# Substitutions in an antibody Fv against a DRBM domain-containing protein

The target was a DRBM domain-containing protein from *Candolleomyces aberdarensis*.

Target sequence: MADAAGSCQRFNNAAQKVYKGSRLPKVIAWETNDVKVNLWTAEARLLLTNGDVEQKFPQKSADSKQEAKDLAASLGYQWLRKEFPGLVN

Starting Fv, numbered sequentially along each chain: VH: EVQLVESGGGLVQPGGSLRLSCAASGFTISSNKMSWVRQAPGKGLEWVSVIYSGGSTYYADSVKGRFTISRHNSKNTLYLQMNSLRAEDTAVYYCARTHRLEWVWGQGTTVTVSS VL: DIVMTQSPSFLSASVGDRVTITCRASQGIDDGVAWYQQKPGKAPKLLIYADVILQSGVPSRFSGSGSGTEFTLTISSLQPEDFATYYCQQTYNVRSTTFGQGTKLEIK

Modelled complex:
Amino acid sequence: MADAAGSCQRFNNAAQKVYKGSRLPKVIAWETNDVKVNLWTAEARLLLTNGDVEQKFPQKSADSKQEAKDLAASLGYQWLRKEFPGLVN
Amino acid sequence: EVQLVESGGGLVQPGGSLRLSCAASGFTISSNKMSWVRQAPGKGLEWVSVIYSGGSTYYADSVKGRFTISRHNSKNTLYLQMNSLRAEDTAVYYCARTHRLEWVWGQGTTVTVSS
Amino acid sequence: DIVMTQSPSFLSASVGDRVTITCRASQGIDDGVAWYQQKPGKAPKLLIYADVILQSGVPSRFSGSGSGTEFTLTISSLQPEDFATYYCQQTYNVRSTTFGQGTKLEIK
């Protein structure tokens, strides 16, 4: 089981450290297409300051909205760790 | 390119019936959450009905029991069967792909319910 | 249902002006707000979703902001083609979606 708890905060903190406000982290979520299981799908993104989407990370789904968001955010966080190893632990 | 094209609107008397169609291209409607949204003349937007990819359907209270949303998957077409029409159902009816936050809209078809 | 209250109901402004339209939600919104532009006889056109994300192909003079219960759409320098009615939308899920009553923007 992946430990994704807190990944939204880690993604936000890492993006702030790397970009210092020139790119903004955002994690969005929506109800998945099938209501038989009330699943949530989420995606982490990096935005330009005008709101344009610069980068999207892969989607993740979970039974709860917060879990889906944390799973998606962990992918953005891991990417920042790989790309900026001196800045992101 | 994603497109939604509605048809089937027209003039109908109160108590009558009408079926709206929405032809989709650029995506598969059976894999998406699809909705009807209407706009009465000079008024704002009102959600009417949704069909989920698994086939579950839901309706606004104002149309429940009178309207039926359905689809024909091999034709990639969404339908709204409207029965027992009332004057307050007069509106432009939009088909929309509503499975994510960034909705995609058709151009609308006009339904007028008048004696 | 979450009630979305838009203000002002209409607005008259000159080309080049900065324009702000506000939407207030009757309770806090986590997934945010979408903003639409609608011209007479046309379908709504999505401008902003998830509070702040600019839809592809929309000019950058449009921006969104806000959180919780108060959300704004800003046009930083009004152009003649921006004459339209503007709507906010909230969606927790599609069945609960509600729209503001609209703001009619007139260009002098």
């Amino acid at each position: 089981m992946a430990d994704a708890a807190g990944s939204c905060q880690r993604f936000n903190n890492a993006a702030q450290k790397v970009y210092k406000g020139s790119r903004l982290p955002k994690v969005i979520a929506w109800e998945t297409n099938d209501v038989k299981v009330n699943l949530w799908t989420a995606e982490a993104r990096l935005l330009l300051t005008n709101g344009d989407v610069e980068q999207k990370f892969p989607q993740k789904s979970a039974d709860s909205k917060q879990e889906a968001k944390d799973l998606a955010a962990s992918l953005g966080y891991q990417w920042l760790r790989k790309e900026f190893p001196g800045l992101v632990n | 390119e994603v497109q939604l094209v509605e048809s089937g609107g027209g003039l109908v008397q109160p108590g009558g019936s009408l079926r709206l169609s929405c032809a989709a291209s650029g995506f598969t409607i059976s894999s998406n959450k699809m909705s009807w949204v209407r706009q009465a003349p000079g008024k704002g937007l009102e959600w009417v009905s949704v069909i989920y990819s698994g086939g579950s359907t839901y309706y606004a209270d104002s149309v429940k029991g009178r309207f039926t949303i359905s689809r024909h998957n091999s034709k990639n077409t969404l339908y709204l069967q409207m029965n027992s029409l009332r004057a307050e159902d007069t509106a432009v009816y939009y088909c929309a792909r509503t499975h994510r936050l960034e909705w995609v809209w058709g151009q609308g078809t006009t339904v007028t319910v008048s004696s | 249902d979450i009630v979305m209250t838009q203000s002002p109901s209409f607005l008259s402004a000159s080309v080049g002006d900065r324009v702000t339209i506000t939407c207030r939600a009757s309770q806090g919104i986590d997934d945010g707000v979408a903003w639409y532009q609608q011209k007479p006889g046309k379908a709504p056109k999505l401008l902003i979703y998830a509070d702040v994300i600019l839809q592809s192909g929309v000019p950058s003079r449009f921006s969104g902001s806000g959180s919780g219960t108060e959300f704004t759409l800003t046009i930083s320098s009004l152009q003649p083609e921006d004459f339209a009615t503007y709507y906010c939308q909230q969606t927790y899920n599609v069945r609960s979606t509600t729209f503001g009553q609209g703001t009619k923007l007139e260009i002098k």

All structures, and all judgments of whether binding rose, fell or held, were computed rather than measured.

## CDR-H1 and the light-chain loops

Round 1, VH N32D + VL V94L, strengthened predicted binding and became the baseline. VH position 32 only grazed target N33 before and after, while VL L94 gave up the valine's faint contact with target E31. These contacts did not explain the gain.

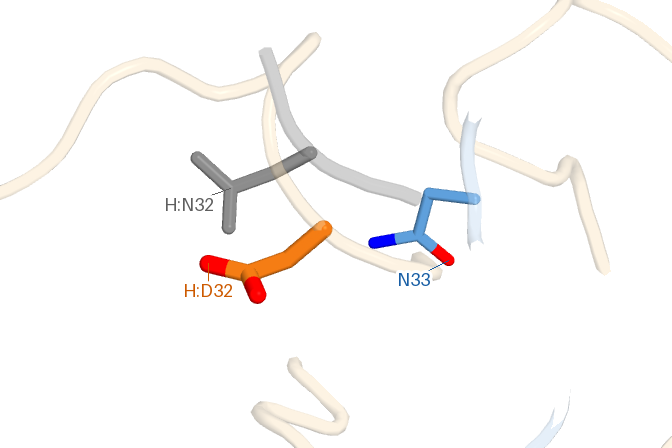
VH N32D near target N33, with the old side chain in gray, the new one in orange and the target residue in blue. Only one of the repeated predictions is pictured each time, with dashes for its possible hydrogen bonds; only those that persist from model to model count as bonds in the text.

In round 2, VH S31Q + VL D31V made a far poorer predicted binder. VH Q31 kept the backbone hydrogen bond to target N33. VL D31 had formed salt bridges with target K26 and K69, rested against I28 and hydrogen-bonded to the A29 backbone, whereas valine merely brushed K65. Removing a carboxylate from among lysines was the likelier cause.

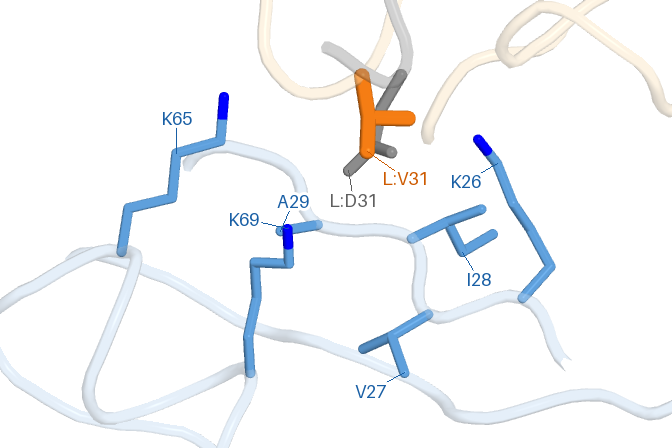
VL D31V with target K26, I28, A29, K65 and K69.

Round 3 tried VH D32L + VL D31P, and predicted binding was far weaker. The variant could not be placed reliably on the target, so its contacts were unknown. Proline removed the charge at VL position 31 and may also have distorted the loop.

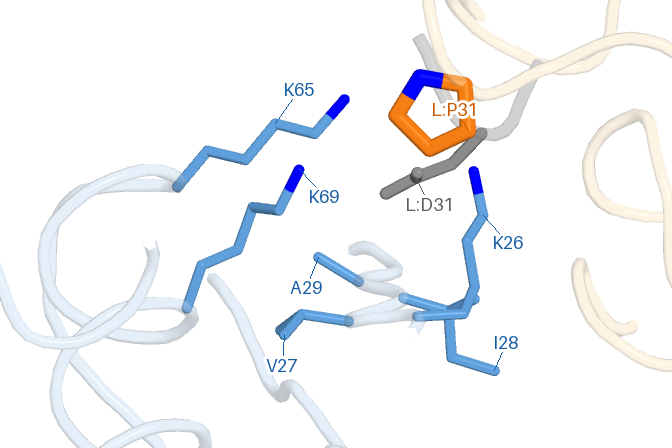
VL D31P laid onto the baseline pose, with target K26, I28, A29 and K69.

VH D32N + VH K33R, in round 4, was expected to hurt badly. The restored asparagine made no lasting contact. Arginine kept the lysine's hydrogen bond to the target E31 backbone, but lost its packing against E31 and its hydrogen bond to target N33. The bulkier guanidinium may have fitted poorly, though the reversion could also have contributed.

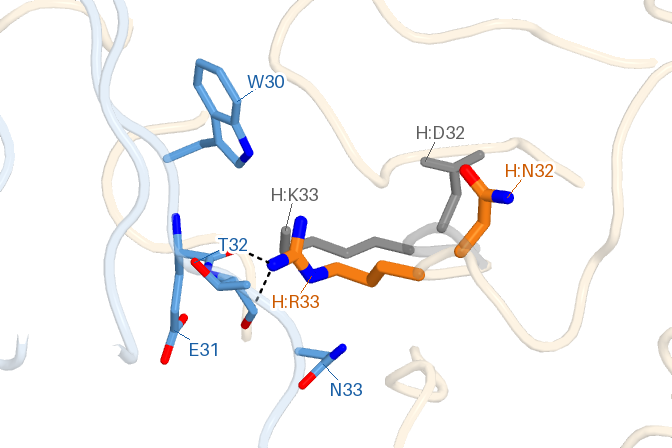
VH D32N + VH K33R beside target W30, E31, T32 and N33.

Predicted binding also fell steeply in round 5, with VL A50D + VL R95H. VL D50 gained a salt bridge to target K26, but histidine, usually uncharged, lost the arginine's bridge to target E31. VL D30 also lost its bridges to target K65 and K69, and VH K33 its bond to the E31 backbone. The new ion pair apparently could not offset these losses.

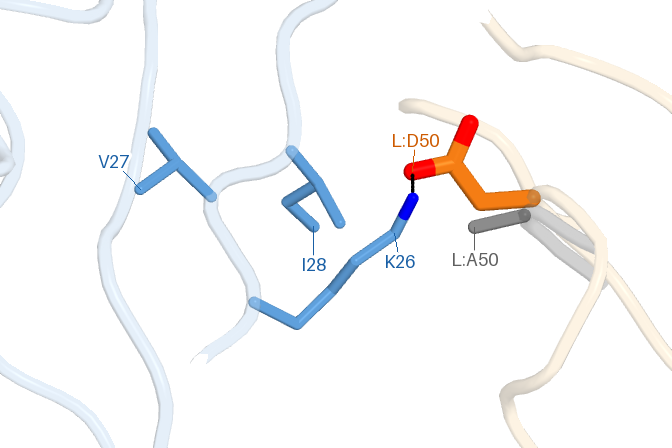
VL A50D beside target K26, V27 and I28.

## CDR-H3 and the light-chain charges

Round 6, VH R100Q + VL R95K, left predicted binding about the same and was not carried forward. Glutamine lay against target W30 as arginine had, and VL K95 preserved the salt bridge to target E31. Together with round 5, this suggested that VL position 95 needed a positive charge more than arginine itself.

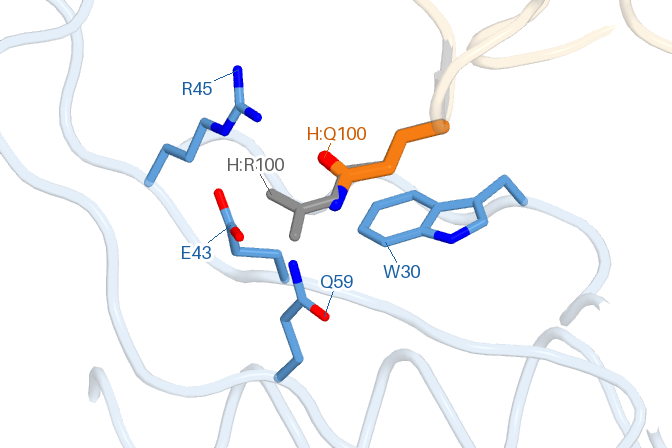
VH R100Q with target W30, E43, R45 and Q59.

Round 7 paired VH R100M + VL D31V and gave a much poorer predicted binder. Methionine still leaned on target W30. Valine touched target K26 and I28 but could not supply the aspartate's polar interactions. The pose shifted, and VL D30 lost its bridge to target K65. Hydrophobic contact seemed a poor replacement for charge here.

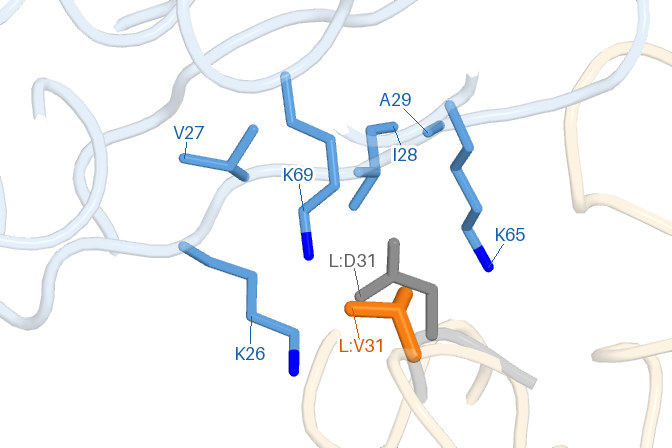
VL D31V among target K26, I28, A29, K65 and K69.

With VH R100Y + VL D31I in round 8, predicted binding was again far weaker. No trustworthy pose emerged to explain it, but the loss of VL D31 was shared with rounds 2, 3 and 7.

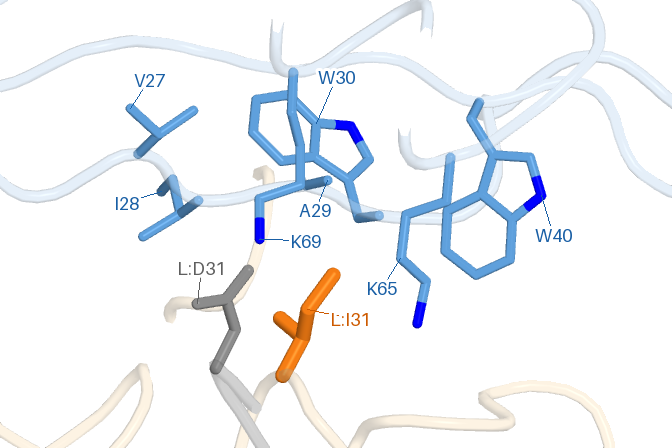
VL D31I with target I28, A29, W30, K65 and K69.

## CDR-L2 and the CDR1 loops

Round 9, VH S31A + VL I53T, was expected to hurt. VH A31 kept the backbone hydrogen bond to target N33. VL I53 had packed against target L47, while the smaller, more polar threonine only skimmed it and its neighbors, probably giving up useful hydrophobic contact.

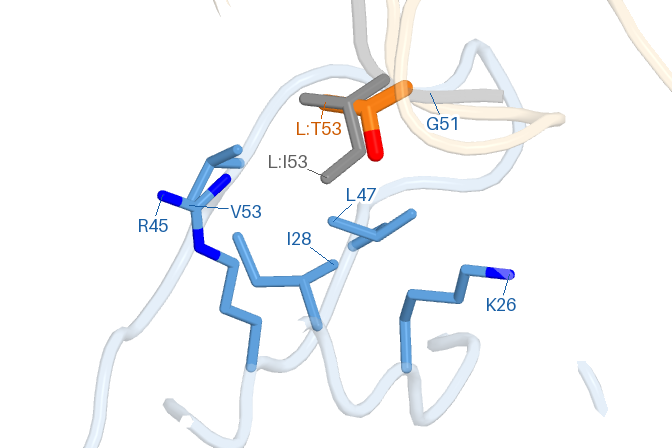
VL I53T near target R45, L47, G51 and V53.

In round 10, VL G32Y + VL V52I produced a better predicted binder and the new baseline. Where glycine had made no lasting contact, tyrosine hydrogen-bonded to the target A29 backbone and lay against A29 and K65. Isoleucine kept the valine's contact with target K26 and also reached L47. VL A50 gained a backbone hydrogen bond to K26, although the salt bridges from VL D30 to target K69 and from VL D51 to K26 disappeared. Fuller coverage of the target's strands plausibly helped, but neither substitution was tested alone.

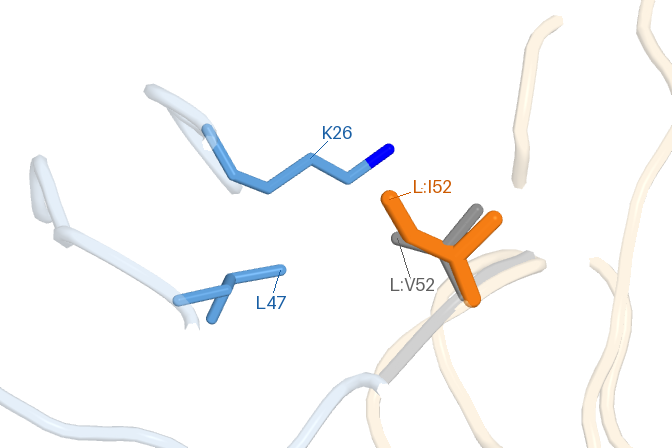
VL V52I beside target K26 and L47.

## CDR-H2, CDR-H1 and the target K26 patch

Round 11, VH G55F + VH S56T, made little difference to predicted binding, and the baseline stood. Phenylalanine found no steady partner, and threonine lost the serine's hydrogen bonds and packing with target D34. Those contacts with a target loop therefore seemed dispensable.

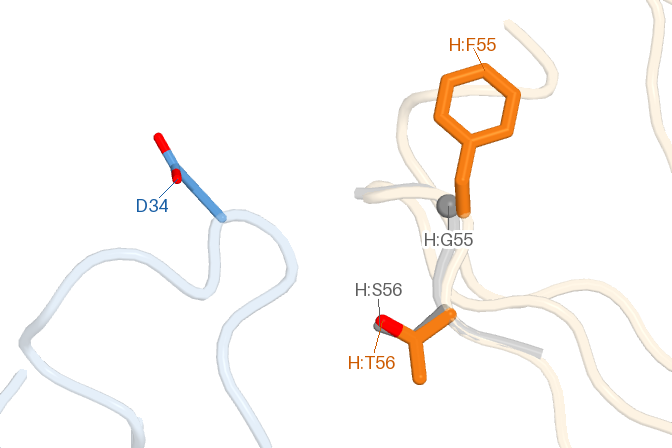
VH G55F + VH S56T near target D34.

Predicted binding weakened in round 12 with VH Y52N + VL S96Y. VH Y52 had both hydrogen-bonded to target E31 and packed against it, and the shorter asparagine did neither. VH K33 traded its bond to the E31 backbone for a salt bridge. VL position 96 made no stable contact either way, leaving the lost VH tyrosine as the likelier cause.

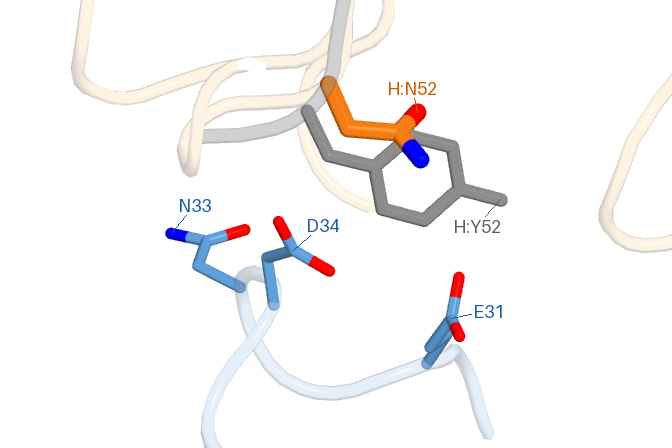
VH Y52N with target E31, N33 and D34.

Round 13, VH S31I + VL D31N, gave a far poorer predicted binder. The VH backbone bond to target N33 survived again. VL N31 still touched target K26, but without the salt bridge. Because asparagine is nearly the same size as aspartate, this pointed to charge, although a cost from the VH isoleucine could not be excluded.

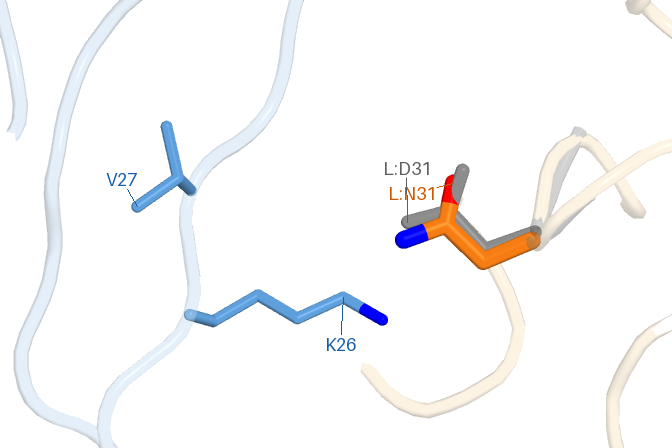
VL D31N beside target K26 and V27.

In round 14, VH S56Y + VL A50L was expected to hurt severely. Tyrosine lost the contacts with target D34, a loss tolerated in round 11. Leucine packed against target K26 and I28, but the alanine's backbone bond to K26 vanished and VH L101 came off I28. The larger VL side chain may have crowded this strand.

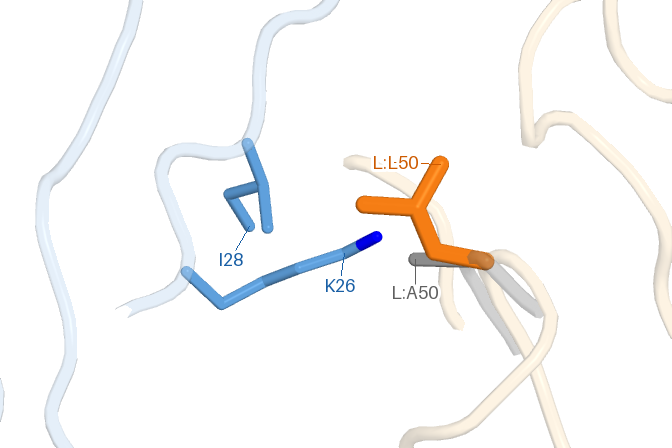
VL A50L beside target K26 and I28.

## CDR-H3 and its light-chain neighbors

Round 15 introduced VH T98I + VH R100Q; predicted binding was stronger, and both joined the baseline. Neither residue at VH position 98 engaged the target steadily. Glutamine kept the contact with target W30 but lost the arginine's bridge to E43. Elsewhere, VH K33 gained packing against target N33, and VH G55 a backbone bond to D34. Since VH R100Q had been part of a neutral pair in round 6, the isoleucine may have helped indirectly by reshaping the loop, but the backgrounds differed.

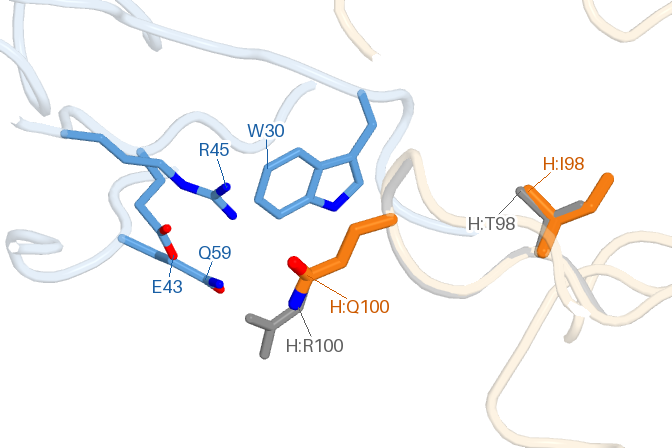
VH T98I + VH R100Q with target W30, E43, R45 and Q59.

VL D30Q + VL Y49H lowered predicted binding in round 16. The framework histidine retained the tyrosine's hydrogen bond to target R45. Glutamine reduced the salt bridge with target K65 to a hydrogen bond, and VH K33 lost its packing against target N33. The result again fitted a preference for acids facing the target's lysines.

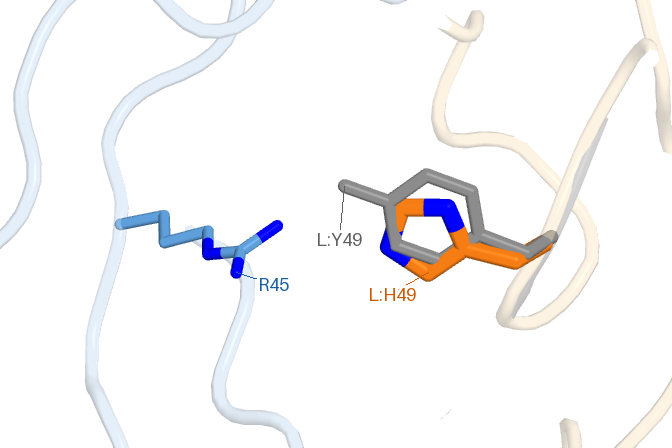
VL Y49H beside target R45.

Round 17, VH S53N + VL Y32E, left predicted binding essentially unchanged and was not adopted. Asparagine gave up the serine's packing against target N33 and only grazed T32. Glutamate exchanged the tyrosine's bond to the target A29 backbone for a salt bridge with K65, so gains and losses may have balanced.

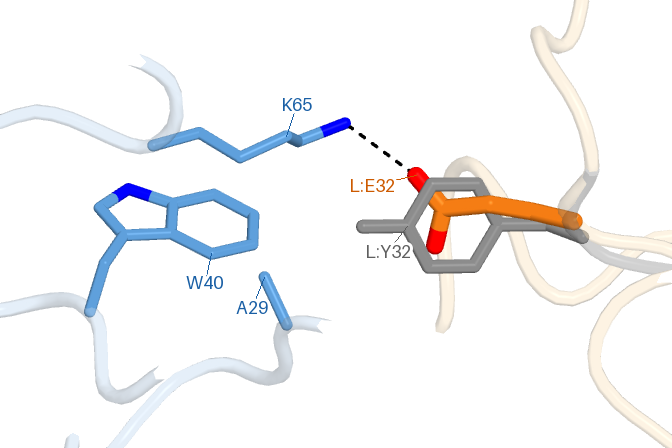
VL Y32E with target A29, W40 and K65.

In round 18, VH L101Y + VL Y92L made predicted binding far weaker. VH Y101 kept the packing against target I28 and W30 and added a bond to the A29 backbone, while VL L92 lost only a glancing contact with target K65. Contacts from CDR-H1 and CDR-H2 to target N33 and D34 rearranged, perhaps to accommodate the larger ring, but nothing clearly explained so large a drop.

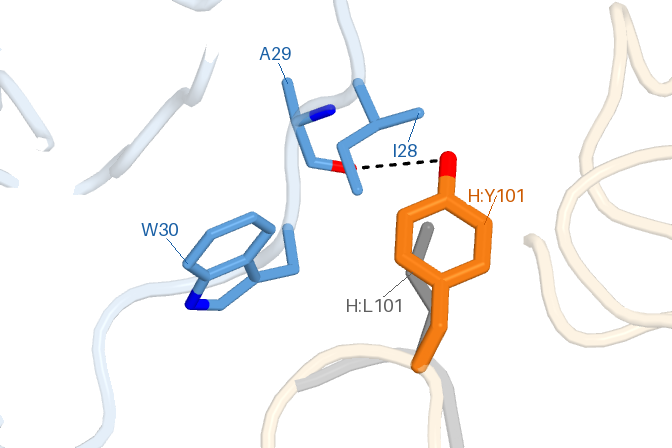
VH L101Y beside target I28, A29 and W30.

## The interface as a whole

The best design came from round 15 and was a far better predicted binder than the start, with a confidently modelled interface. It carried VH N32D + T98I + R100Q and VL G32Y + V52I + V94L.

Final Fv: VH: EVQLVESGGGLVQPGGSLRLSCAASGFTISSDKMSWVRQAPGKGLEWVSVIYSGGSTYYADSVKGRFTISRHNSKNTLYLQMNSLRAEDTAVYYCARIHQLEWVWGQGTTVTVSS VL: DIVMTQSPSFLSASVGDRVTITCRASQGIDDYVAWYQQKPGKAPKLLIYADIILQSGVPSRFSGSGSGTEFTLTISSLQPEDFATYYCQQTYNLRSTTFGQGTKLEIK

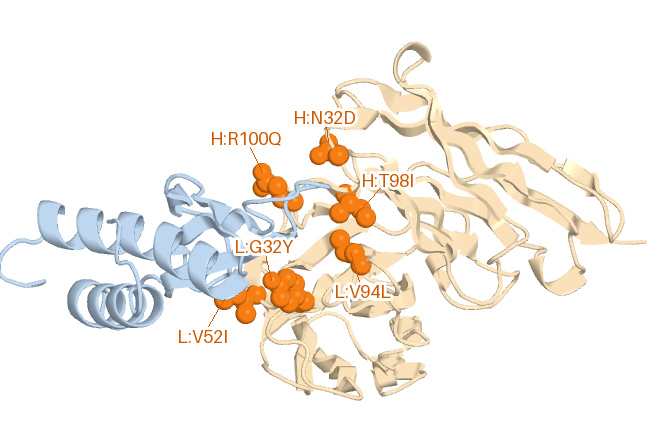
The final complex, with the target in pale blue, the binder in pale orange and side chains that differ from the start as orange spheres.

The predictions favored acids facing the target's lysines: VL D30 at K65 and, above all, VL D31 at K26. Every pair that replaced VL D31 fared far worse. Around target E31 they favored VH K33, the ring and hydroxyl of VH Y52, and a positive charge at VL position 95.

Along the target's strands they favored aliphatic packing, with VL I52 and I53 against K26 and L47, and VH L101 against I28 and W30. VL position 32 accepted a tyrosine reaching target A29 or a glutamate reaching K65, and glutamine sufficed at VH position 100.

Because substitutions came in pairs, these preferences remained inferences. The predictions argued against neutralizing the CDR-L1 acids, shrinking VH Y52 or VL I53, and enlarging VL A50 or VH L101, even when the larger side chain added a contact.